# Nanobody mutations against a Kocuria single-stranded DNA-binding protein

The target was a single-stranded DNA-binding protein from Kocuria. Its site combined a glutamate-rich helix, strands bearing hydrophobic side chains, and adjoining loops.

Target sequence: MARNEVTLEGFVRKIDLRYTPSGTAVLNLKVPIDRRAKNKDTGEWETTNTTWWQLTTWQEDAEFQAEHLQEGSLIQFTGMPELEQQEGRDGKTYFNAVMKWPKIALVLRAPREKPQGGQRGQQSSQGGRSAWSQPAPQGGARGGYDWGADSEDEPPF

Starting nanobody: EVQLVESGGGLVQPGGSLRLSCAASGRTFSIYAMGWFRQAPGKGRELVASILRLNGRTYYPDSVEGRFTISRDNAKRMVYLQMNSLRAEDTAVYYCAAGRTGYGVSGWDYWGQGTQVTVSS

In silico complex, binder last:
């Protein structure tokens, strides 16, 4: 079989669940993927380009994904890439990377520790460690659900 | 099996408000989403609000966004629809519906009997 799928990993910036009038769910996810390169003059890593992926899923899978993802979730997504032309609010033409019916995997990571060996004791100062990384309750937890347990902060856009 | 019973419908003047309630009984752990649909005479049913079971994410079509609010009280097994700034075009039978989680099954499997909302001077 010809290779026509890609797998990417990125943070979900926007989750947009909508329904048709008849009740069919449609989920759109926005996931920016940065191209980073080391600046040869400064030695610092910088973002040189960002590709905004729109991931679209329908029906039962759309609702299920919307239930189990939040803005800030780290996901891997696999599917056929497409380019779609759109006109921006500024009148300029933009091309969006689109993937329909992606296979989505939630990437689970342990919360990051302090940056270095217990220095200053600040356990929450460096990026990456957010409320969405909190451990699940131990056994004996209430039922199978507990909405509102994740971070309340949303990415800006 | 899930049983749904709506209440709160009635006659209201344009610009008025109503709050619909939906009581769910039976085995609700298989329910993934709750929603409110409406059907005006001679038209098909249309979704006007939905809410997901776990994280409470909601959806509204443009025709009612900003005027209708769905909410859910999982402990009481209740779903509500607060309807504000009502217009004549909101006149319809309103149905509470539940989407069953099922591998390979999608859609809204459980429905109440409906409650009439009439917006008229």
């Amino acid at each position: 079989m010809a290779r026509n799928e890609v797998t990417l990993e990125g943070f979900v910036r926007k989750i947009d669940l909508r329904y048709t009038p008849s009740g069919t769910a449609v989920l759109n996810l926005k996931v920016p993927i940065d191209r980073r390169a080391k600046n040869k003059d400064t030695g610092e890593w910088e973002t040189t380009n960002t590709t905004w992926w729109q991931l679209t899923t329908w029906q039962e899978d759309a609702e299920f994904q919307a239930e189990h993802l939040q803005e800030g979730s780290l996901i891997q997504f696999t599917g056929m890439p497409e380019l779609e032309q759109q006109e921006g609010r500024d009148g300029k033409t933009y091309f969006n990377a689109v993937m329909k019916w992606p296979k989505i995997a939630l990437v689970l990571r342990a919360p990051r520790e302090k940056p270095q060996g217990g220095q200053r004791g600040q356990q929450s100062s460096q990026g990456g460690r957010s409320a969405w990384s909190q451990p699940a309750p131990q056994g004996g937890a209430r039922g199978g659900y507990d909405w509102g347990a994740d971070s309340e902060d949303e990415p800006p856009f | 099996e899930v049983q749904l019973v709506e209440s709160g419908g009635g006659l209201v003047q344009p610009g008025g408000s109503l709050r619909l309630s939906c009581a769910a009984s039976g085995r609700t752990f298989s329910i993934y989403a709750m929603g409110w649909f409406r059907q005006a005479p001679g038209k098909g049913r249309e979704l006007v609000a939905s809410i997901l079971r776990l994280n409470g994410r909601t959806y509204y079509p443009d025709s009612v966004e900003g005027r209708f609010t769905i909410s859910r009280d999982n402990a009481k097994r209740m779903v509500y629809l607060q309807m504000n700034s009502l217009r004549a075009e909101d006149t319809a039978v309103y149905y509470c519906a539940a989407g069953r989680t099922g591998y390979g099954v999608s859609g809204w499997d459980y429905w109440g009997q409906g409650t009439q909302v009439t917006v008229s001077s």

Residues were numbered sequentially along each chain, not by an antibody scheme. All structures and binding outcomes were computed predictions, and none was measured.

At the start, the nanobody's CDR2 reached from target Ile15 and Leu17 to Ala66 and Glu67 on the helix. Its framework lay against target Tyr19, Pro21 and Gly23, while CDR3 met Glu60 and Gly23. Each mutant was made from, and compared with, the parent sequence, meaning the best design up to that point.

## 1. Asn55→Asp/Gly56→Pro

Asn55→Asp/Gly56→Pro in CDR2 scored far below the parent sequence and was dropped. Asn55 had hydrogen-bonded to the backbone of target Ala66 and Glu67, whereas the mutant could not be placed reliably. Aspartate lacks the amide donor and brings negative charge to an acidic helix, while proline restricts the loop, so either could have been responsible.

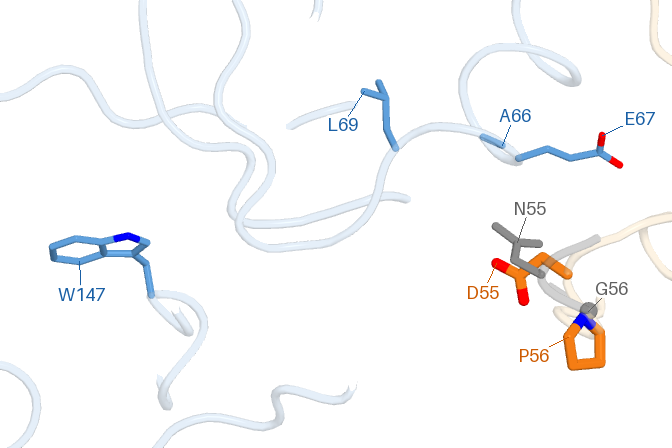
Asn55→Asp/Gly56→Pro near target Ala66, Glu67 and Leu69, with old side chains gray, new ones orange and target residues blue. Only one of the repeated predictions is pictured each time, with dashes for its possible hydrogen bonds; the text follows the consensus of the predictions, so the two can differ.

## 2. Tyr103→Ser

Tyr103→Ser in CDR3 scored above the parent sequence and was carried forward. The tyrosine had only grazed target Glu60. With serine, the pose shifted and the backbones of binder Ser103 and Gly104 hydrogen-bonded to that glutamate. Removing the bulky ring probably let the main chain approach the carboxylate.

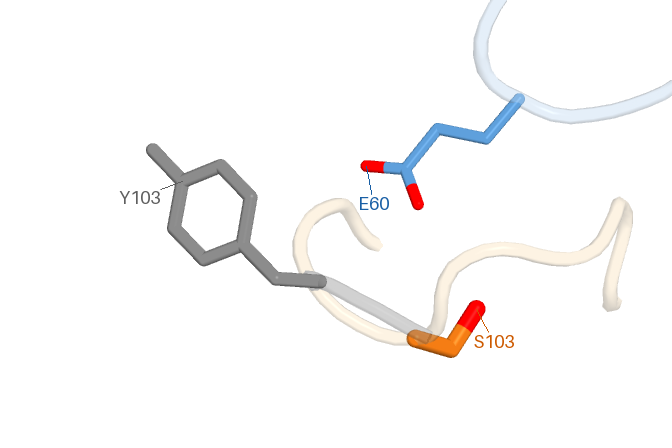
Tyr103→Ser beside target Glu60, with the old binder laid onto the new pose.

## 3. Asn55→Tyr/Gly56→Leu

With Asn55→Tyr/Gly56→Leu, the design scored far below the parent sequence, which was retained. No dependable pose replaced the one in which Asn55 bonded to target Ala66 and Glu67. Tyrosine may have been too large for that spot, or the turn may have needed glycine's flexibility.

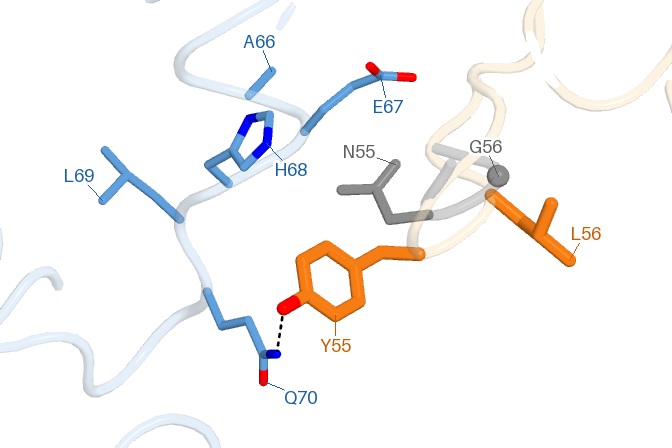
Asn55→Tyr/Gly56→Leu alongside target Ala66 through Gln70.

## 4. Ser30→Asp/Ala33→Lys

The CDR1 pair Ser30→Asp/Ala33→Lys scored above the parent sequence and replaced it. Ala33 had scarcely reached target Glu63, but the longer, positive lysine packed against it and formed a salt bridge. Binder position 30 made no consistent contact before or after. Lysine was therefore the likelier contributor, although it was not tested alone.

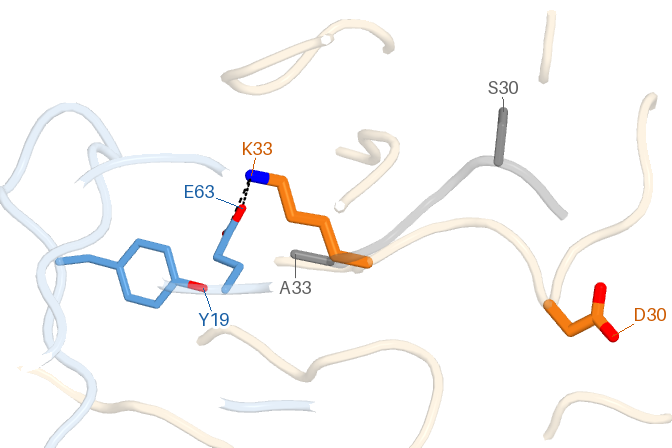
Ser30→Asp/Ala33→Lys with target Tyr19 and Glu63.

## 5. Leu52→Tyr

Leu52→Tyr scored far below the parent sequence and was discarded. This CDR2 leucine had nestled between strand and helix, against target Leu17, Glu63, Ala66 and Glu67. The mutant found no convincing placement, suggesting that a rigid ring with a polar tip did not fit there.

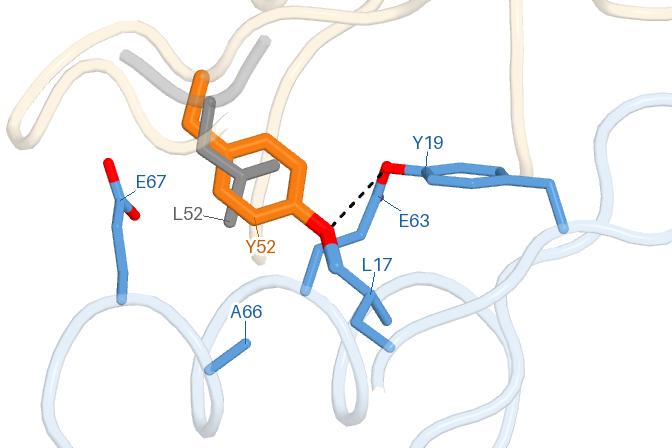
Leu52→Tyr among target Leu17, Tyr19, Glu63, Ala66 and Glu67.

## 6. Thr101→Pro/Ser106→Gly

Thr101→Pro/Ser106→Gly in CDR3 scored above the parent sequence, and both mutations were kept. Neither old residue had held a steady contact, while Pro101 brushed target Glu60 and Gly106 brushed Gly23, Glu60 and Glu63. Between them, binder Gly104 gained a main-chain hydrogen bond with the backbone of Glu60, and Val105 packed against target Gln59. Together the mutations probably reshaped the loop to suit the start of the helix.

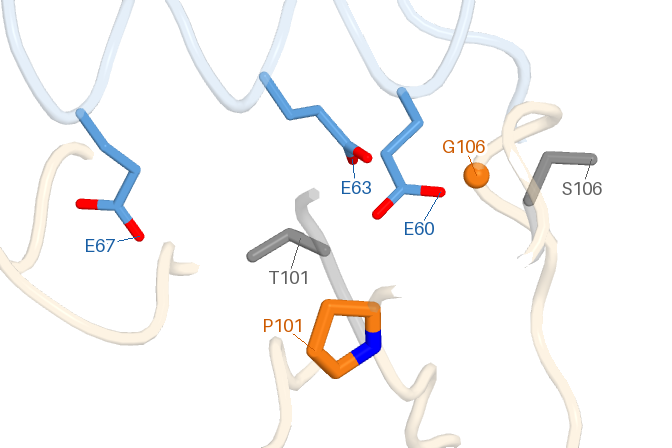
Thr101→Pro/Ser106→Gly with target Glu60, Glu63 and Glu67.

## 7. Leu52→Gly

Leu52→Gly scored below the parent sequence and was not kept. The leucine's packing disappeared, and binder Leu54 and Asn55 lost hydrogen bonds to target Glu67, although Arg53 gained a salt bridge to it. With the tyrosine result, this suggested a space that needed filling by a side chain of moderate size.

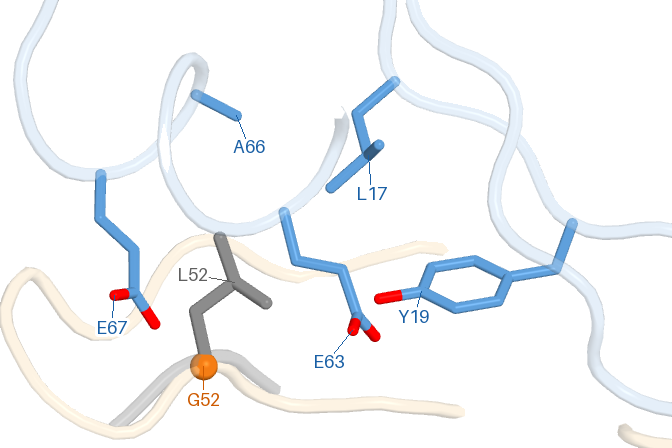
Leu52→Gly among target Leu17, Tyr19, Glu63, Ala66 and Glu67.

## 8. Gly56→Pro/Gly104→Asp

Gly56→Pro/Gly104→Asp scored far below the parent sequence and was set aside. Asp104 lost the glycine's backbone bonds to target Glu60, perhaps through charge repulsion. Pro56 lost a light touch on target Glu67, and its neighbours gave up hydrogen bonds to Ala66 and Glu67. New contacts, from binder Arg53 to Glu67 and from Asn55 to target Leu69, apparently did not compensate.

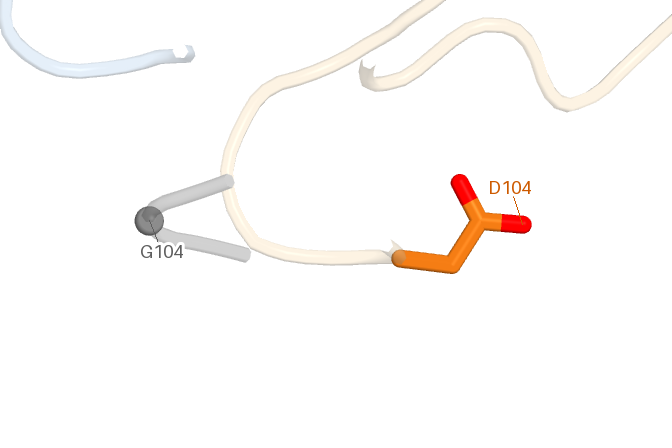
Gly104→Asp, with the old binder laid onto the new pose and no target residue close enough to draw.

## 9. Leu54→Thr/Ser103→Gly

The Leu54→Thr/Ser103→Gly mutant scored below the parent sequence, which stayed. Thr54 still rested on target Glu67, but the backbone bonds from binder positions 54 and 55 gave way to an Arg53 salt bridge. In CDR3, positions 103 and 104 lost their bonds to target Glu60. Either loop could have accounted for the decline.

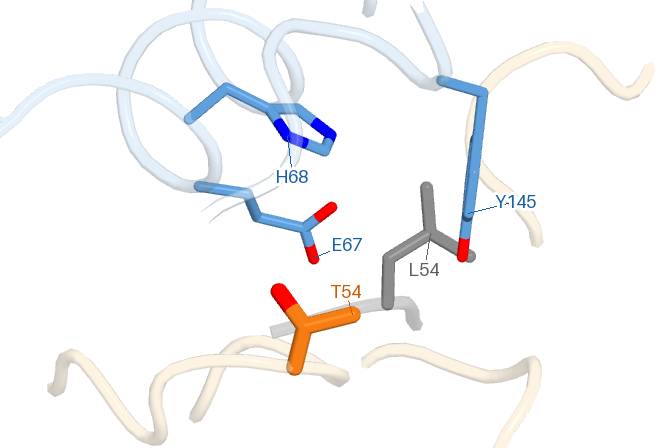
Leu54→Thr near target Glu67, His68 and Tyr145.

## 10. Lys33→Gln/Arg53→Asn

Lys33→Gln/Arg53→Asn scored far below the parent sequence and was rejected. Gln33 hydrogen-bonded to target Tyr19 and Glu63 but could not keep the salt bridge. The pose shifted, binder positions 53 and 55 lost backbone bonds to target Glu67, and Gly104 lost its bond to the Glu60 backbone. Removing two positive charges facing an acidic helix was a plausible cause.

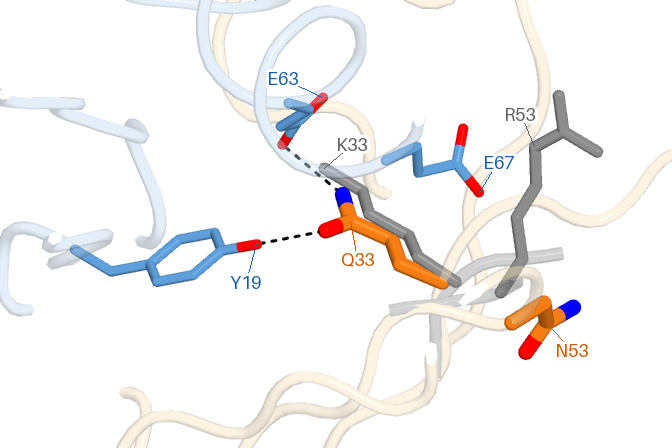
Lys33→Gln/Arg53→Asn with target Tyr19, Glu63 and Glu67, the old binder laid onto the new pose.

## 11. Leu54→Val/Gly102→Lys

Leu54→Val/Gly102→Lys scored below the parent sequence and went no further. Valine preserved the leucine's contacts with target Glu67. However, binder positions 102 and 104 lost their backbone bonds to target Glu60, and Val105 left Gln59. This pointed to the lysine, whose bulk may have outweighed its complementary charge.

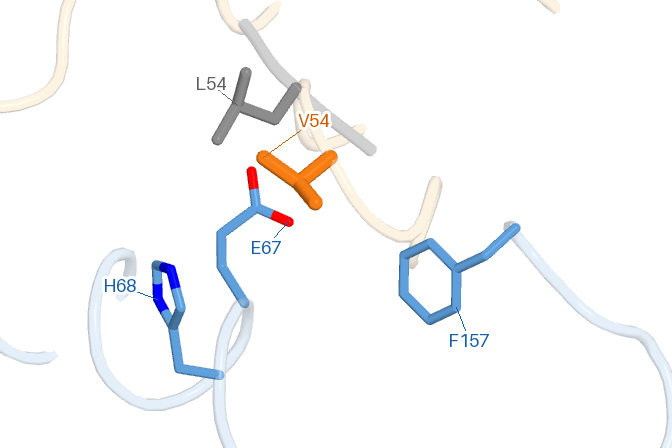
Leu54→Val near target Glu67, His68 and Phe157.

## 12. Ser103→Thr

Ser103→Thr scored about level with the parent sequence, so serine stayed. Threonine kept the backbone bond to target Glu60, though binder Val105 no longer packed against Gln59. Either small hydroxyl side chain seemed able to support this main-chain contact.

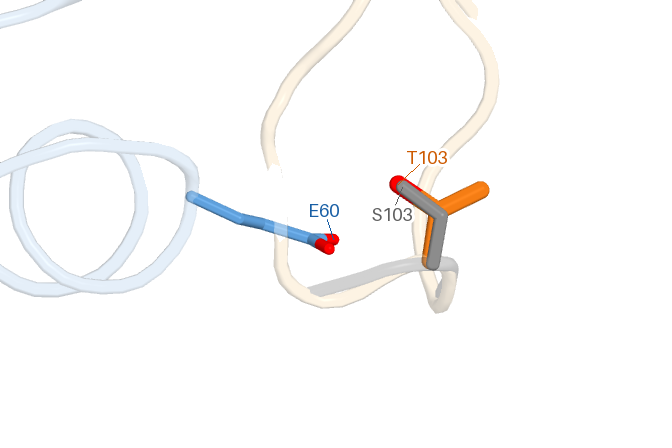
Ser103→Thr beside target Glu60.

## 13. Leu52→Tyr/Ser103→Ala

The combination Leu52→Tyr/Ser103→Ala scored far below the parent sequence and was dropped. Leu52 had bridged target Leu17 and the helix, and Ser103 had bonded to Glu60, but the mutant's pose was uncertain. Tyrosine alone had done the same in mutant 5, so little could be learned about alanine.

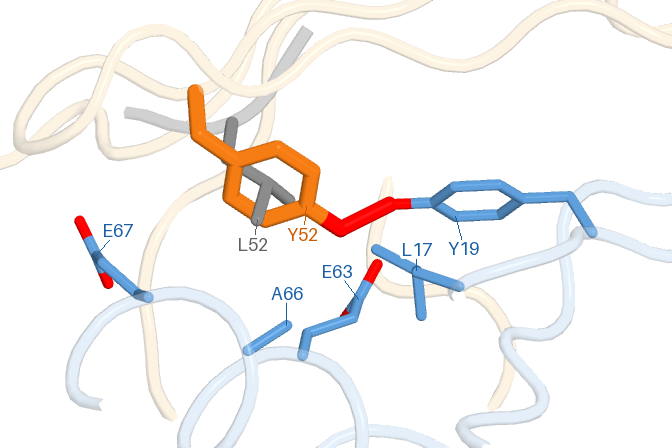
Leu52→Tyr with target Leu17, Tyr19, Glu63, Ala66 and Glu67.

## 14. Gly104→Asn/Gly106→Leu

Gly104→Asn/Gly106→Leu scored below the parent sequence, and both glycines remained. Asn104 merely skimmed target Glu60 where glycine had hydrogen-bonded, and Leu106 lost the light contacts of Gly106. Binder Val105 came off target Gln59, while Leu47 gained packing against Gly23. The added side chains probably hindered CDR3's close approach.

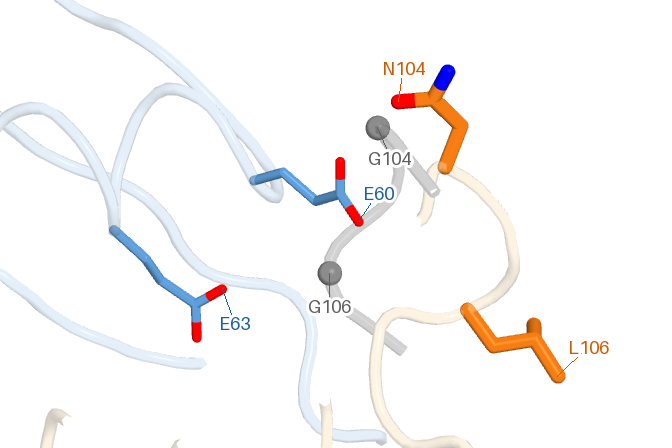
Gly104→Asn/Gly106→Leu with target Glu60 and Glu63.

## 15. Val105→Leu

Val105→Leu scored roughly even with the parent sequence and was not adopted. Valine's packing against target Gln59 became glancing contact with Gln59 and Glu60. As in mutant 12, that packing appeared dispensable.

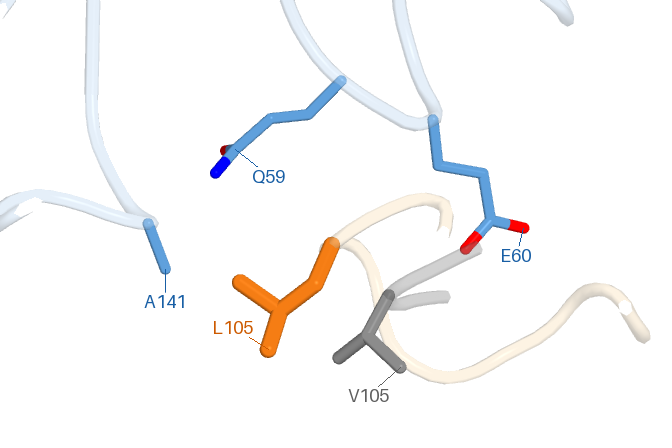
Val105→Leu near target Gln59, Glu60 and Ala141.

## 16. Lys33→Pro/Arg57→Lys

With Lys33→Pro/Arg57→Lys, the design scored below the parent sequence and was discarded. Proline gave up the salt bridge to target Glu63, and Lys57 kept the arginine's contact with Leu17 but not Ile15. CDR3 also lost contacts with target Gln59 and the Glu60 backbone. The two mutations' effects could not be separated.

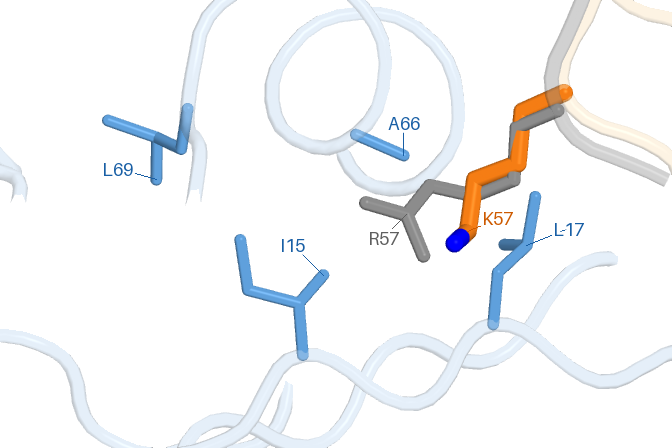
Arg57→Lys with target Ile15, Leu17, Ala66 and Leu69.

## 17. Leu52→Phe/Arg57→Pro

Leu52→Phe/Arg57→Pro scored far below the parent sequence, which was retained. Both original residues had leaned on target Leu17, and no trustworthy pose emerged without them. Phenylalanine may have crowded the site as tyrosine seemed to, though proline could also have distorted CDR2.

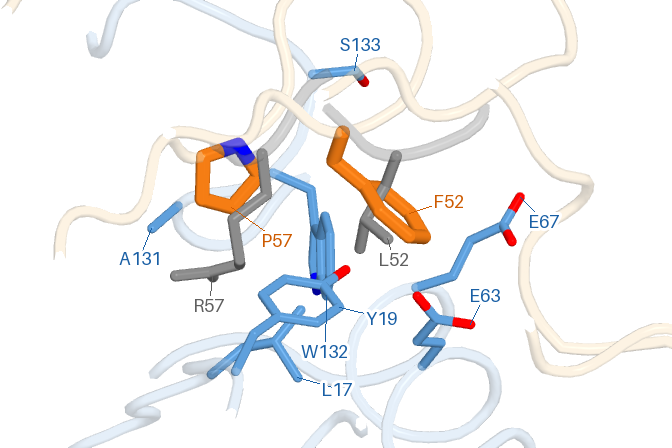
Leu52→Phe/Arg57→Pro with target residues including Leu17, Tyr19, Glu63 and Glu67.

## 18. Asn55→Arg/Gly106→Val

Asn55→Arg/Gly106→Val scored far below the parent sequence and was not kept. Despite its charge, Arg55 hardly met target Glu67 and lost the asparagine's hydrogen bonds. Val106 lacked even the glycine's faint contacts, CDR3 lost bonds to target Glu60, and binder Leu52 left Ala66. Extra bulk in either loop may have unseated these contacts.

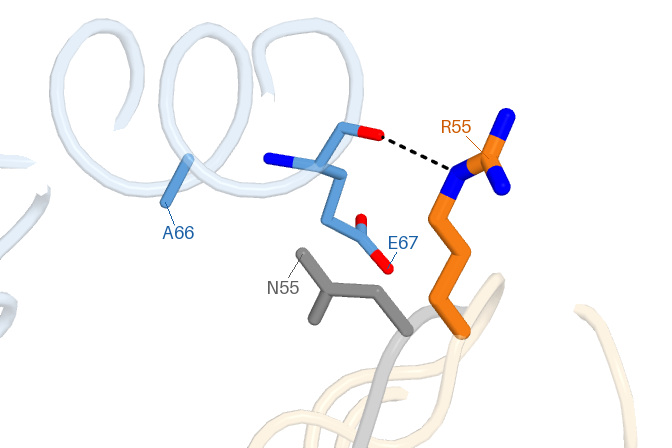
Asn55→Arg beside target Ala66 and Glu67.

## Final design and what the target favored

Mutant 6 was the best design and scored far above the starting nanobody, with a confidently predicted interface. It carried Ser30→Asp/Ala33→Lys/Thr101→Pro/Tyr103→Ser/Ser106→Gly.

Final sequence: EVQLVESGGGLVQPGGSLRLSCAASGRTFDIYKMGWFRQAPGKGRELVASILRLNGRTYYPDSVEGRFTISRDNAKRMVYLQMNSLRAEDTAVYYCAAGRPGSGVGGWDYWGQGTQVTVSS

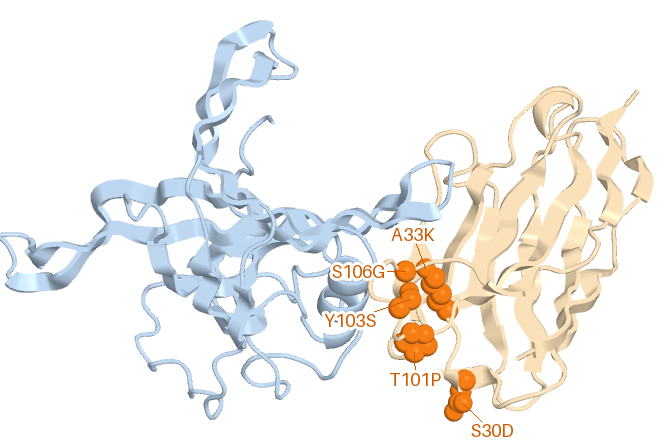
The final complex, with the target pale blue, the binder pale orange and side chains that differ from the start as orange spheres.

The predictions favored a different partner for each helix glutamate. Target Glu63 took a positive side chain, binder Lys33. Glu60 took the backbone of binder positions 102–104, with glycines flanking serine or threonine and another glycine at 106. Glu67 took the backbone of binder positions 53–55, with the short Asn55 amide bonding to the target's main chain.

A medium aliphatic residue, binder Leu52, suited the gap between helix and strand. Binder Phe37, Leu47, Ser50, Arg57, Tyr59 and Trp108 covered the target from Ile15 to Gly23, though only Arg57 was varied. Binder position 105 accepted valine or leucine.

The predictions disfavored an aromatic ring or glycine at binder position 52. On the less certain evidence of paired mutations, they also disfavored replacing Asn55 or Gly56, removing the charge at 33, and adding side chains to the glycines at 102, 104 and 106.